Reshaping a minibinder for a Paenibacillus transposase

The target, an IS116/IS110/IS902 family transposase from Paenibacillus, possibly a single domain of it, reads: MANRETVTKRLNSAVNQIHRWVDIVFPELRQVFKILTCTSSIATLRLFPLPSDISQLNTEQVLAGWKQYVKRHAGVKRAELLITLAKSSVGTTQALHAYKLHLGQLLEEYDLASVSLNRLSMS

The starting binder, a helical protein of 86 residues, reads: MSIEDMKKALRLLKEMIKDLEEMREEVKADPKDPDLLEYVAEVLGMSYEQAEKKSEEELLKDIQKLKEDYQKLYDEIEKQLKEAEQ

In silico complex, binder last:
């Protein structure tokens, strides 16, 4: 059984690595979502992690994606800003397959640590 | 960014900054309104429960910080646009 301290360290590690990933691959996400671990930001990373994934979408497609994970948030202006900023992203365009695979692993670690921490707080 | 994209981003940011100032005034007027708190939580990217636990002063600071961050982005893009049009 992992204790609270160990689970918290795993969560913090996953979050720190997600921040580094974003700064390398999709830094414009930070300009739109100031709290990267909020539900809409995490949903973006799950569904459209690369600037090239989102820059070719229209606003309705981004909103439809977010609605899978966010109950009542219809951020039309924010979605449009994100698409606009993604078109001229300064994130890396090299080794994108490897970066996507790593993000998937980071999101799994984030999810596992989050669930474990919630279970500990309920006991 | 193309000149057209820069102009679009500036328009969006200007409107979003104005919306945030109006939100700050609404929070000052009725900080306990649950419908307002739901809207504030959406905008700040936090849960309703997280927003509900914050004091009026904390919410106003969070909204002000977001407004300032968008203003900084606005200024950065405006500078790029002026350079591109030179």
């Amino acid at each position: 059984m992992a204790n609270r301290e160990t689970v918290t360290k795993r969560l913090n590690s996953a979050v720190n690595q997600i921040h580094r990933w974003v700064d390398i691959v999709f830094p414009e996400l930070r300009q739109v979502f100031k709290i990267l671990t909020c539900t809409s930001s995490i949903a973006t990373l799950r569904l459209f992690p690369l600037p090239s994934d989102i820059s070719q979408l229209n606003t309705e497609q981004v909103l439809a994606g977010w609605k899978q994970y966010v109950k009542r948030h219809a951020g039309v202006k924010r979605a449009e800003l994100l698409i606009t900023l993604a078109k001229s992203s300064v994130g890396t365009t090299q080794a994108l397959h490897a970066y996507k695979l790593h993000l998937g692993q980071l999101l799994e670690e984030y999810d596992l640590a989050s669930v474990s921490l919630n279970r500990l707080s309920m006991s | 960014m193309s000149i057209e994209d820069m102009k679009k981003a500036l328009r969006l940011l200007k409107e979003m900054i104005k919306d945030l100032e109006e939100m700050r005034e609404e929070v000052k007027a009725d900080p306990k309104d649950p419908d307002l708190l739901e809207y504030v939580a959406e905008v700040l990217g936090m849960s309703y429960e997280q927003a509900e636990k914050k004091s009026e002063e904390e919410l106003l600071k969070d909204i002000q910080k977001l407004k300032e961050d968008y203003q900084k982005l606005y200024d950065e893009i405006e500078k790029q646009l002026k350079e591109a049009e030179q």

The site combines a helical stretch of the target, from Lys77 to Ser88, with the neighbouring Gln31, Val32 and loops around Lys34 and His73. The binder's first helix lies along that stretch, its second reaches His73 and Arg78, and its fourth runs past Gln31, Val32 and Lys34. Every structure and effect described here comes from computer prediction rather than measurement. Each mutant is built from, and compared with, the best design so far, called the template.

Where does the E42Q+Y70I mutant land relative to the template? Far below it, in the prediction. The binder's Glu42, in helix 2, rests against the target's His73 and hydrogen bonds to the backbone of Ala74, while its Tyr70, in helix 4, bonds to the backbone of Val32. The swaps remove a negative charge and an aromatic ring with its hydroxyl, and the mutant finds no reliable placement. Either change, or both, could be responsible.

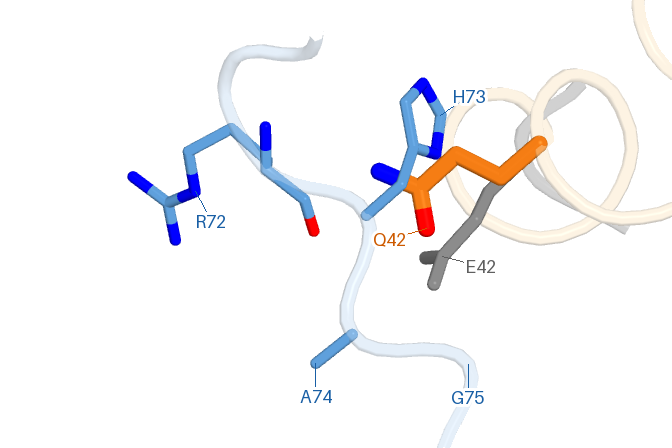
E42Q is overlaid on the template's pose near the target's Arg72, His73 and Ala74, with the old side chain gray, the new one orange and target residues blue. Each close-up shows one of several predicted models, with close polar atoms joined by dashes; some don't hold up in repeat predictions, and the text doesn't count them.

True or false: E49K would cost the binder some binding. False; it is predicted to gain. Position 49, in helix 3, makes no lasting contact with the target as either glutamate or lysine, so the contacts do not explain the gain. The charge reversal may act through the binder's own fold. This mutant becomes the template.

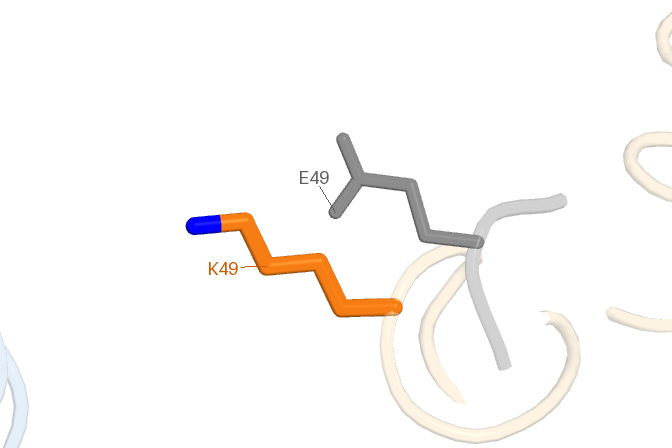
E49K is shown with no target residue near enough to draw.

Does binding get worse or better with E42L? Much worse, most likely. In this template, the binder's Glu42 forms a salt bridge with the target's Arg72 and hydrogen bonds to the backbone at His73 and Ala74. Leucine can do neither, and no convincing complex emerges. This loop appears to want a polar partner.

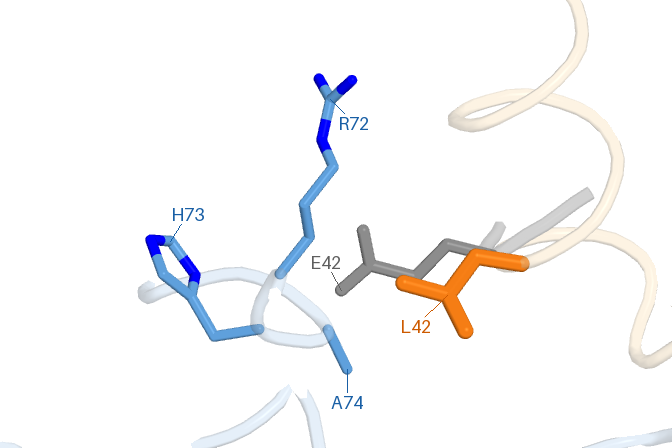
E42L is overlaid on the template's pose beside the target's Arg72, His73 and Ala74.

What will S2H+Y39R do to complex formation? It is predicted to be strongly disfavoured. The binder's Ser2, near the chain's start, only grazes the target's Ser88, while Tyr39 in helix 2 leans on Arg72. With both swaps, the binder's position becomes uncertain. Setting one arginine against another could cause repulsion, though the histidine's share cannot be separated out.

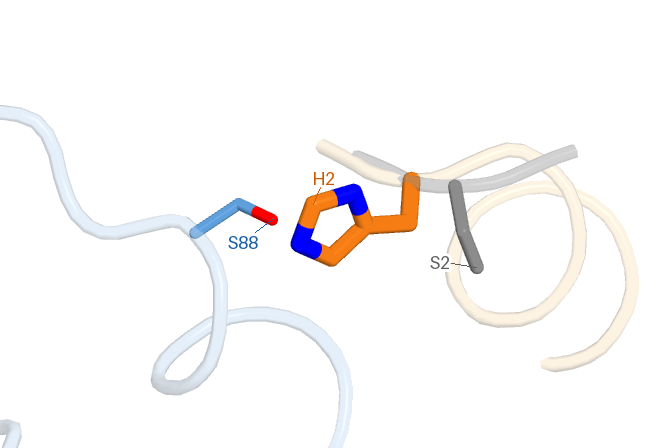
S2H is overlaid on the template's pose next to the target's Ser88.

Does V43I+G45K make the binder stickier? No, it is expected to be far less sticky. The backbone of the binder's Val43, in helix 2, hydrogen bonds to the target's Arg78, and Gly45 in the following loop brushes Ile35 and Cys38. The mutant has no dependable pose. Both swaps add bulk, and the lysine brings positive charge near Arg78, so crowding or repulsion may contribute.

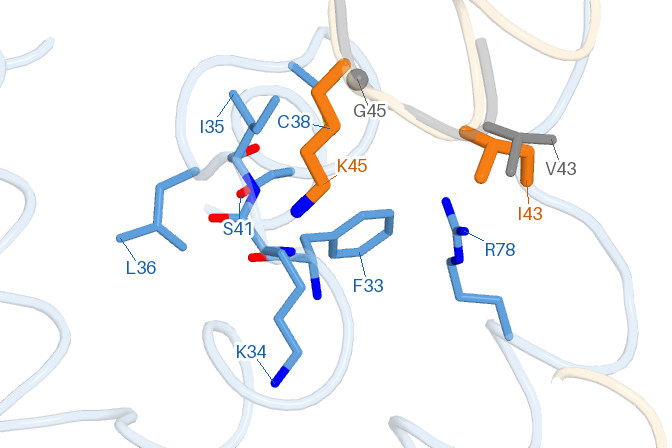
V43I and G45K are overlaid on the template's pose among target residues including Ile35, Cys38 and Arg78.

Would E15I+I77T bind better or worse than the template? Far worse, by prediction. The binder's Glu15, in helix 1, lies against the target's Lys77, and its Ile77, in helix 4, just reaches Leu85. The mutant cannot be placed with confidence. One swap removes an acid beside a lysine and the other makes a hydrophobic position smaller and more polar; either might do harm.

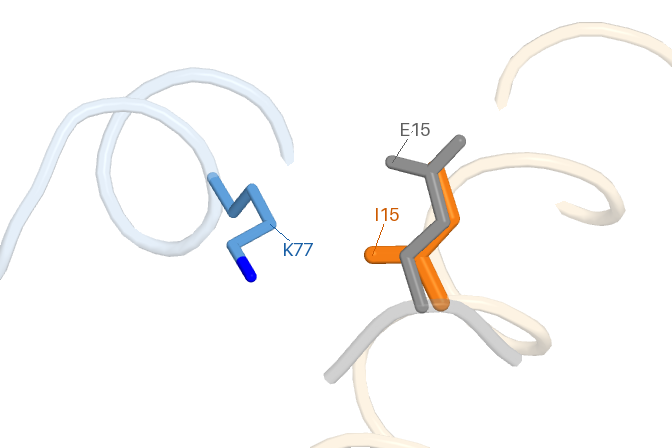
E15I is shown beside the target's Lys77.

Where does V43S land relative to the template? Below it, the prediction says. The binder's backbone hydrogen bond to the target's Arg78 survives, so the contacts offer no explanation. Valine may help hold this part of helix 2 in place through hydrophobic packing that serine cannot supply.

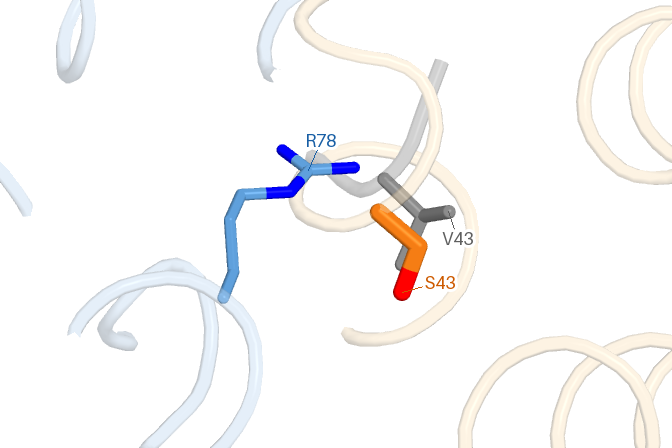
V43S is shown with the target's Arg78.

True or false: D35K would weaken binding. False; predicted binding improves. The binder's Asp35, in helix 2, makes a backbone hydrogen bond to the target's Arg72, whereas Lys35 has no persistent contact. That bond seems dispensable, but its loss does not explain the gain. D35K joins E49K in the template.

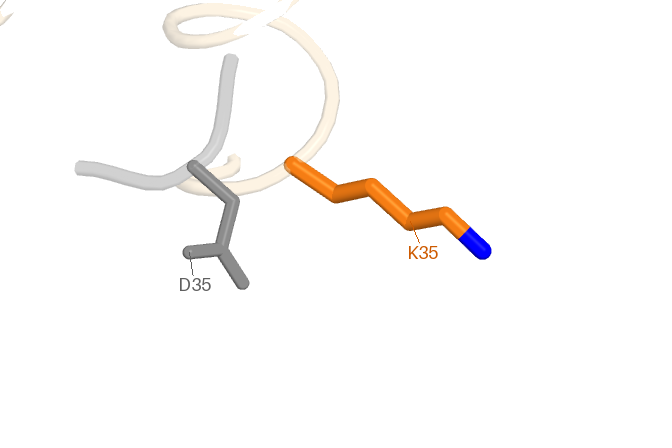
D35K is shown with no target residue within drawing range.

Can you tell whether A9Y makes binding worse or better? Much worse, according to the prediction. The binder's Ala9, in helix 1, lightly touches the target's Leu81 and Thr84. Tyrosine presses against Leu81 and Gln31 and hydrogen bonds to the Gln31 backbone, but the whole binder shifts. Its Glu38 and Glu42 pick up the target's Lys71 and Thr39, respectively, while its Met1 lets go of Leu85 and Ser88. The ring seems too large for the original fit, and the new contacts do not compensate.

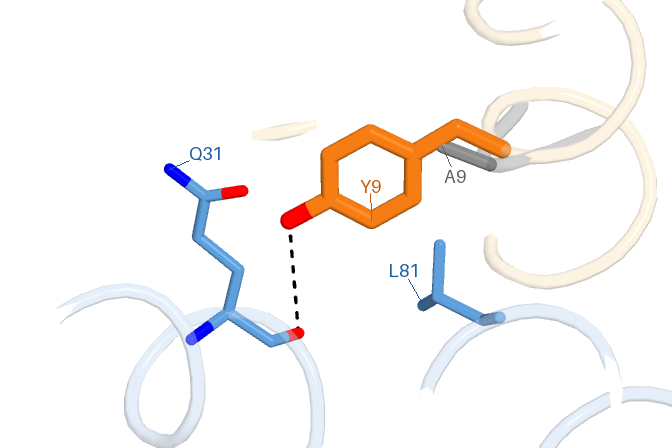
A9Y is shown with the target's Gln31 and Leu81, the old binder superimposed on the new pose.

How will E42L affect complex formation now that the template carries Lys35? Again, it is predicted to be strongly disfavoured. This time leucine settles against the target's Arg72 and His73, as glutamate does, but the hydrogen bond to the His73 backbone disappears. Elsewhere, the binder's Glu15 gains a salt bridge with Lys77 and its Met1 loses touch with Leu85. Two poor results for leucine suggest that packing alone is insufficient here.

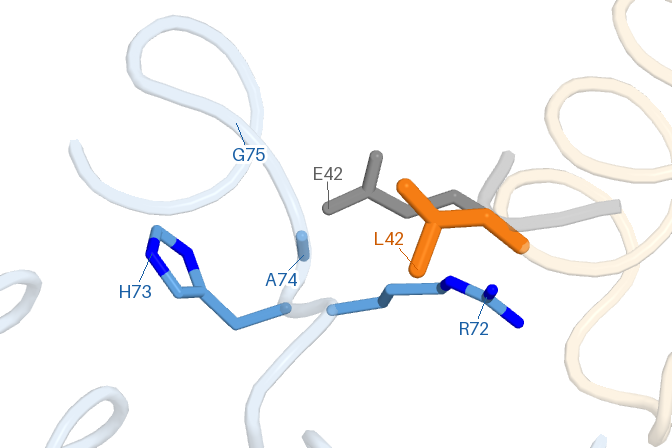
E42L is shown against the target's loop from Arg72 to Gly75.

Does D5F make the binder stickier? No, far less sticky in the prediction. The binder's Asp5, in helix 1, sits against the target's Thr84 and forms a salt bridge with Lys87. Phenylalanine puts a bulky, uncharged ring at this polar spot, which may be why no clear pose remains.

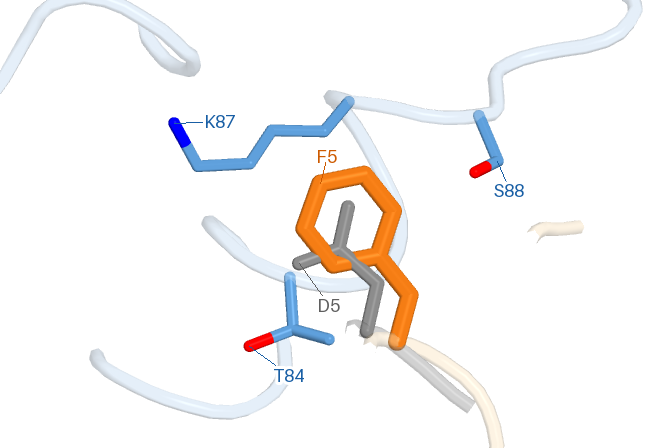
D5F is shown near the target's Thr84, Lys87 and Ser88.

Would L13R bind better or worse than the template? It is expected to bind far worse. The binder's Leu13, in helix 1, meets the target's Leu81 in a hydrophobic contact. With arginine, the docking becomes unreliable, probably because a charged group is costly to shield from water against a leucine.

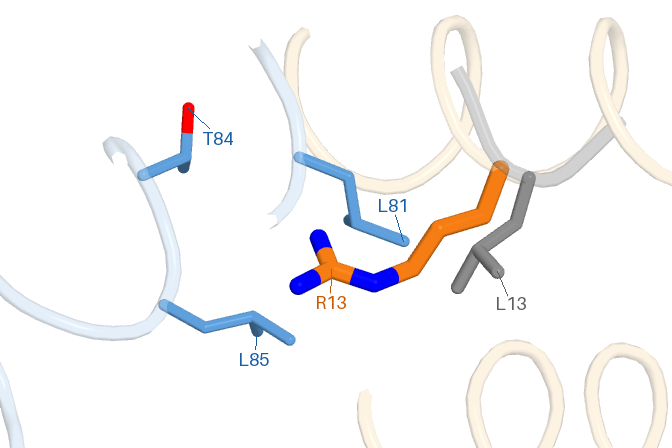
L13R is overlaid on the template's pose by the target's Leu81, Thr84 and Leu85.

Where does D19Y land relative to the template? Its predicted binding falls far below. The binder's Asp19, further along helix 1, forms a salt bridge with the target's Lys77. Tyrosine is polar at its tip but offers no negative charge, and the mutant has no settled position. The missing charge pair is a likely cause.

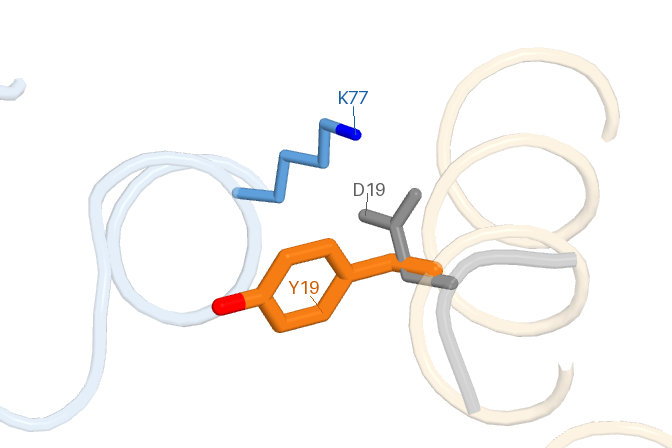
D19Y is overlaid on the template's pose beside the target's Lys77.

True or false: G45L would cost the binder some binding. True, and the predicted loss is large. The binder's Gly45 only skims the target's Ile35 and Cys38, and leucine leaves it without a trustworthy pose. Glycine takes little room and permits backbone angles that other residues resist; this loop may need either property.

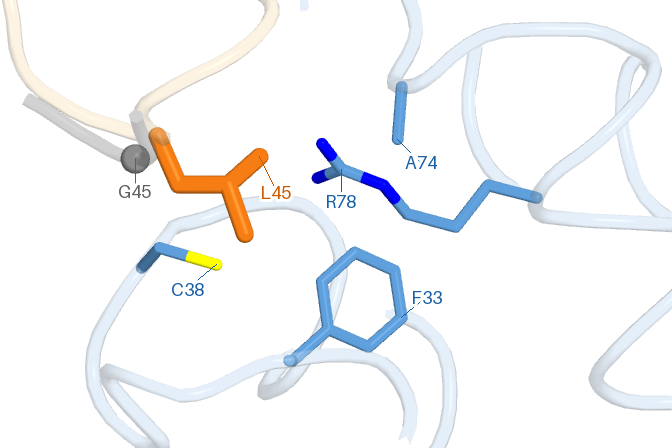
G45L is overlaid on the template's pose near the target's Phe33, Cys38 and Arg78.

Does binding get worse or better with G45F? Much worse, most likely. In place of glycine's faint contacts, the ring nestles against the target's Phe33, Ile35, Cys38 and Arg78. That looks attractive, so the contacts alone do not account for the result. Strain in the binder's loop would fit all three replacements of this glycine.

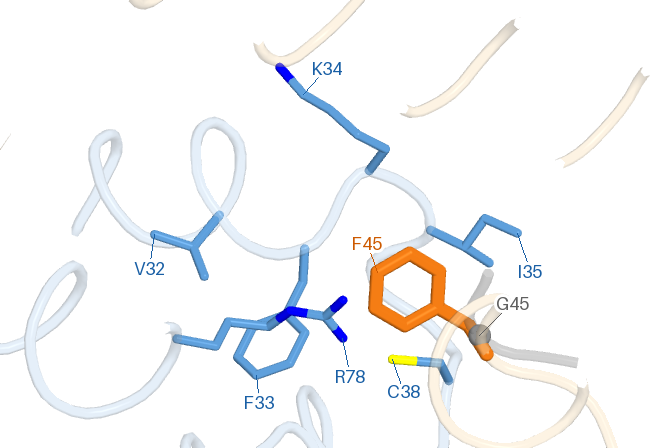
G45F is shown among the target's Phe33, Ile35, Cys38 and Arg78.

What will L66M do to complex formation? It is predicted to leave it essentially unaffected. The binder's Leu66, in helix 4, grazes the target's Lys34 and Arg78, and methionine grazes only Arg78. A hydrophobic side chain of similar size seems acceptable at this light contact. The template keeps its leucine.

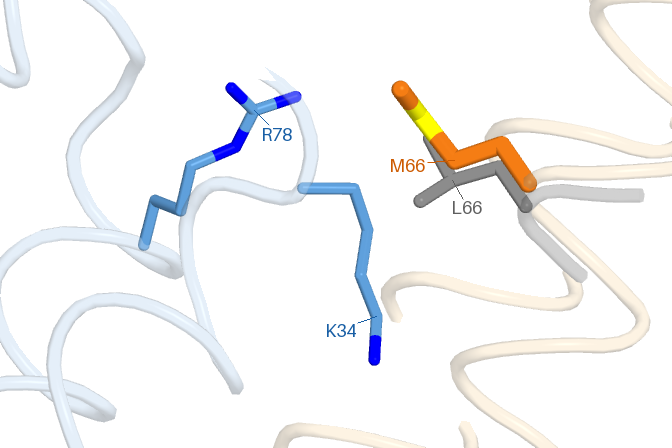
L66M is shown with the target's Lys34 and Arg78.

Does K65E+Y70F make the binder stickier? Yes, it is predicted to be stickier. In helix 4, Lys65 has no regular target contact, while Glu65 just reaches the target's Lys34, a plausible match of charges. Tyr70 hydrogen bonds to the target's Arg78 and the Val32 backbone; Phe70 gives up those bonds and lightly touches Gln31, Val32 and Arg78. The binder's Asp69 also stops packing against Lys34. The hydroxyl is apparently unnecessary in this pairing, but neither swap can be credited alone. Both enter the template.

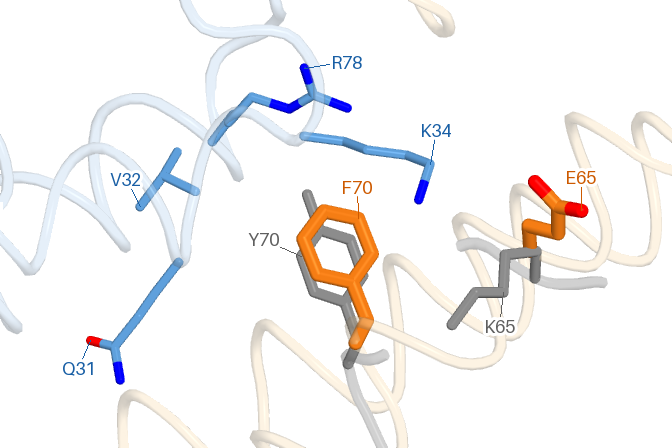
K65E and Y70F are shown with the target's Gln31, Val32, Lys34 and Arg78.

Would A9K bind better or worse than the template? Far worse, as computed. Where the binder's Ala9 fits lightly against the target's Leu81 and Thr84, lysine brings length and charge, and no credible pose is found. Taken with the tyrosine result, this suggests there is room only for a small side chain.

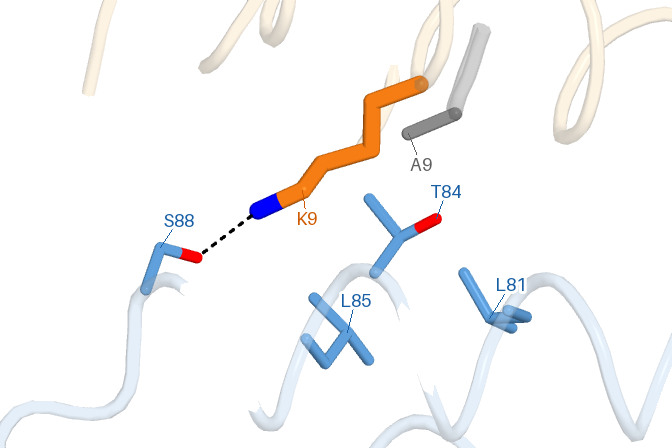
A9K is shown facing the target's Leu81, Thr84, Leu85 and Ser88.

Where does D19L land relative to the template? Far below it in predicted binding. The binder still docks, but the salt bridge from Asp19 to the target's Lys77 dwindles to a glancing touch from leucine. Two different uncharged replacements fare badly, which points to the negative charge.

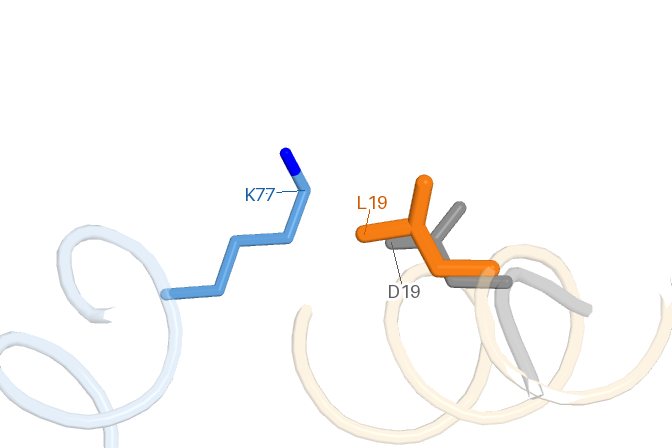
D19L is shown next to the target's Lys77.

The best design carries D35K+E49K+K65E+Y70F. It is predicted to bind far better than the starting binder, with a confidently modelled interface, and reads: MSIEDMKKALRLLKEMIKDLEEMREEVKADPKDPKLLEYVAEVLGMSYKQAEKKSEEELLKDIQELKEDFQKLYDEIEKQLKEAEQ

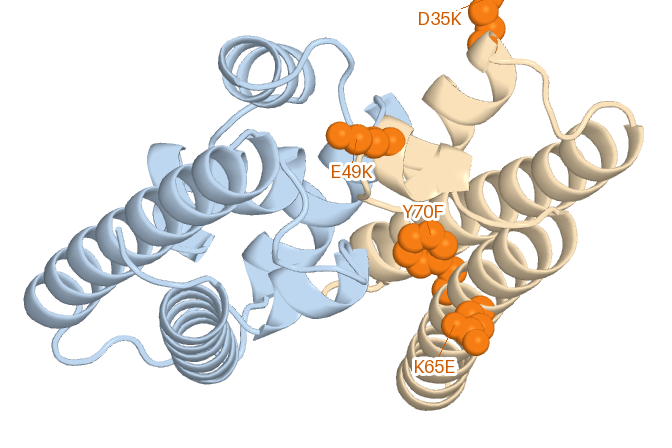
The final complex is shown with the target pale blue, the binder pale orange and the side chains changed from the start as orange spheres.

What does this target want from a binder? The predictions favour a first helix that covers the target's Leu81 with hydrophobic Leu12, Leu13 and Met16, stays small at Ala9, and lets Met1 reach Thr84, Leu85 and Ser88. Around that patch, they favour matched charges: the binder's Asp19 pairs with the target's Lys77, its Lys8 and Arg11 with Glu80, and its Asp69, in the final model, with Lys34. Asp5 and Glu42 are also preferred over the hydrophobic replacements tried, although both end up making only packing contacts, with the target's Thr84 and Arg72 respectively.

The predictions further favour keeping the binder's Val43, whose backbone bonds to the target's Arg78, and Gly45 just beyond it. In helix 4, Leu73 rests on the target's Gln31, position 66 takes leucine or methionine, and Phe70 does well together with Glu65. Lysines at 35 and 49 help without steady target contact. The changes they disfavour are added bulk at positions 9 and 45, positive charge facing the target's Leu81, and greasy or aromatic side chains in place of the acids at 5, 19 and 42, even when the newcomer makes contacts of its own.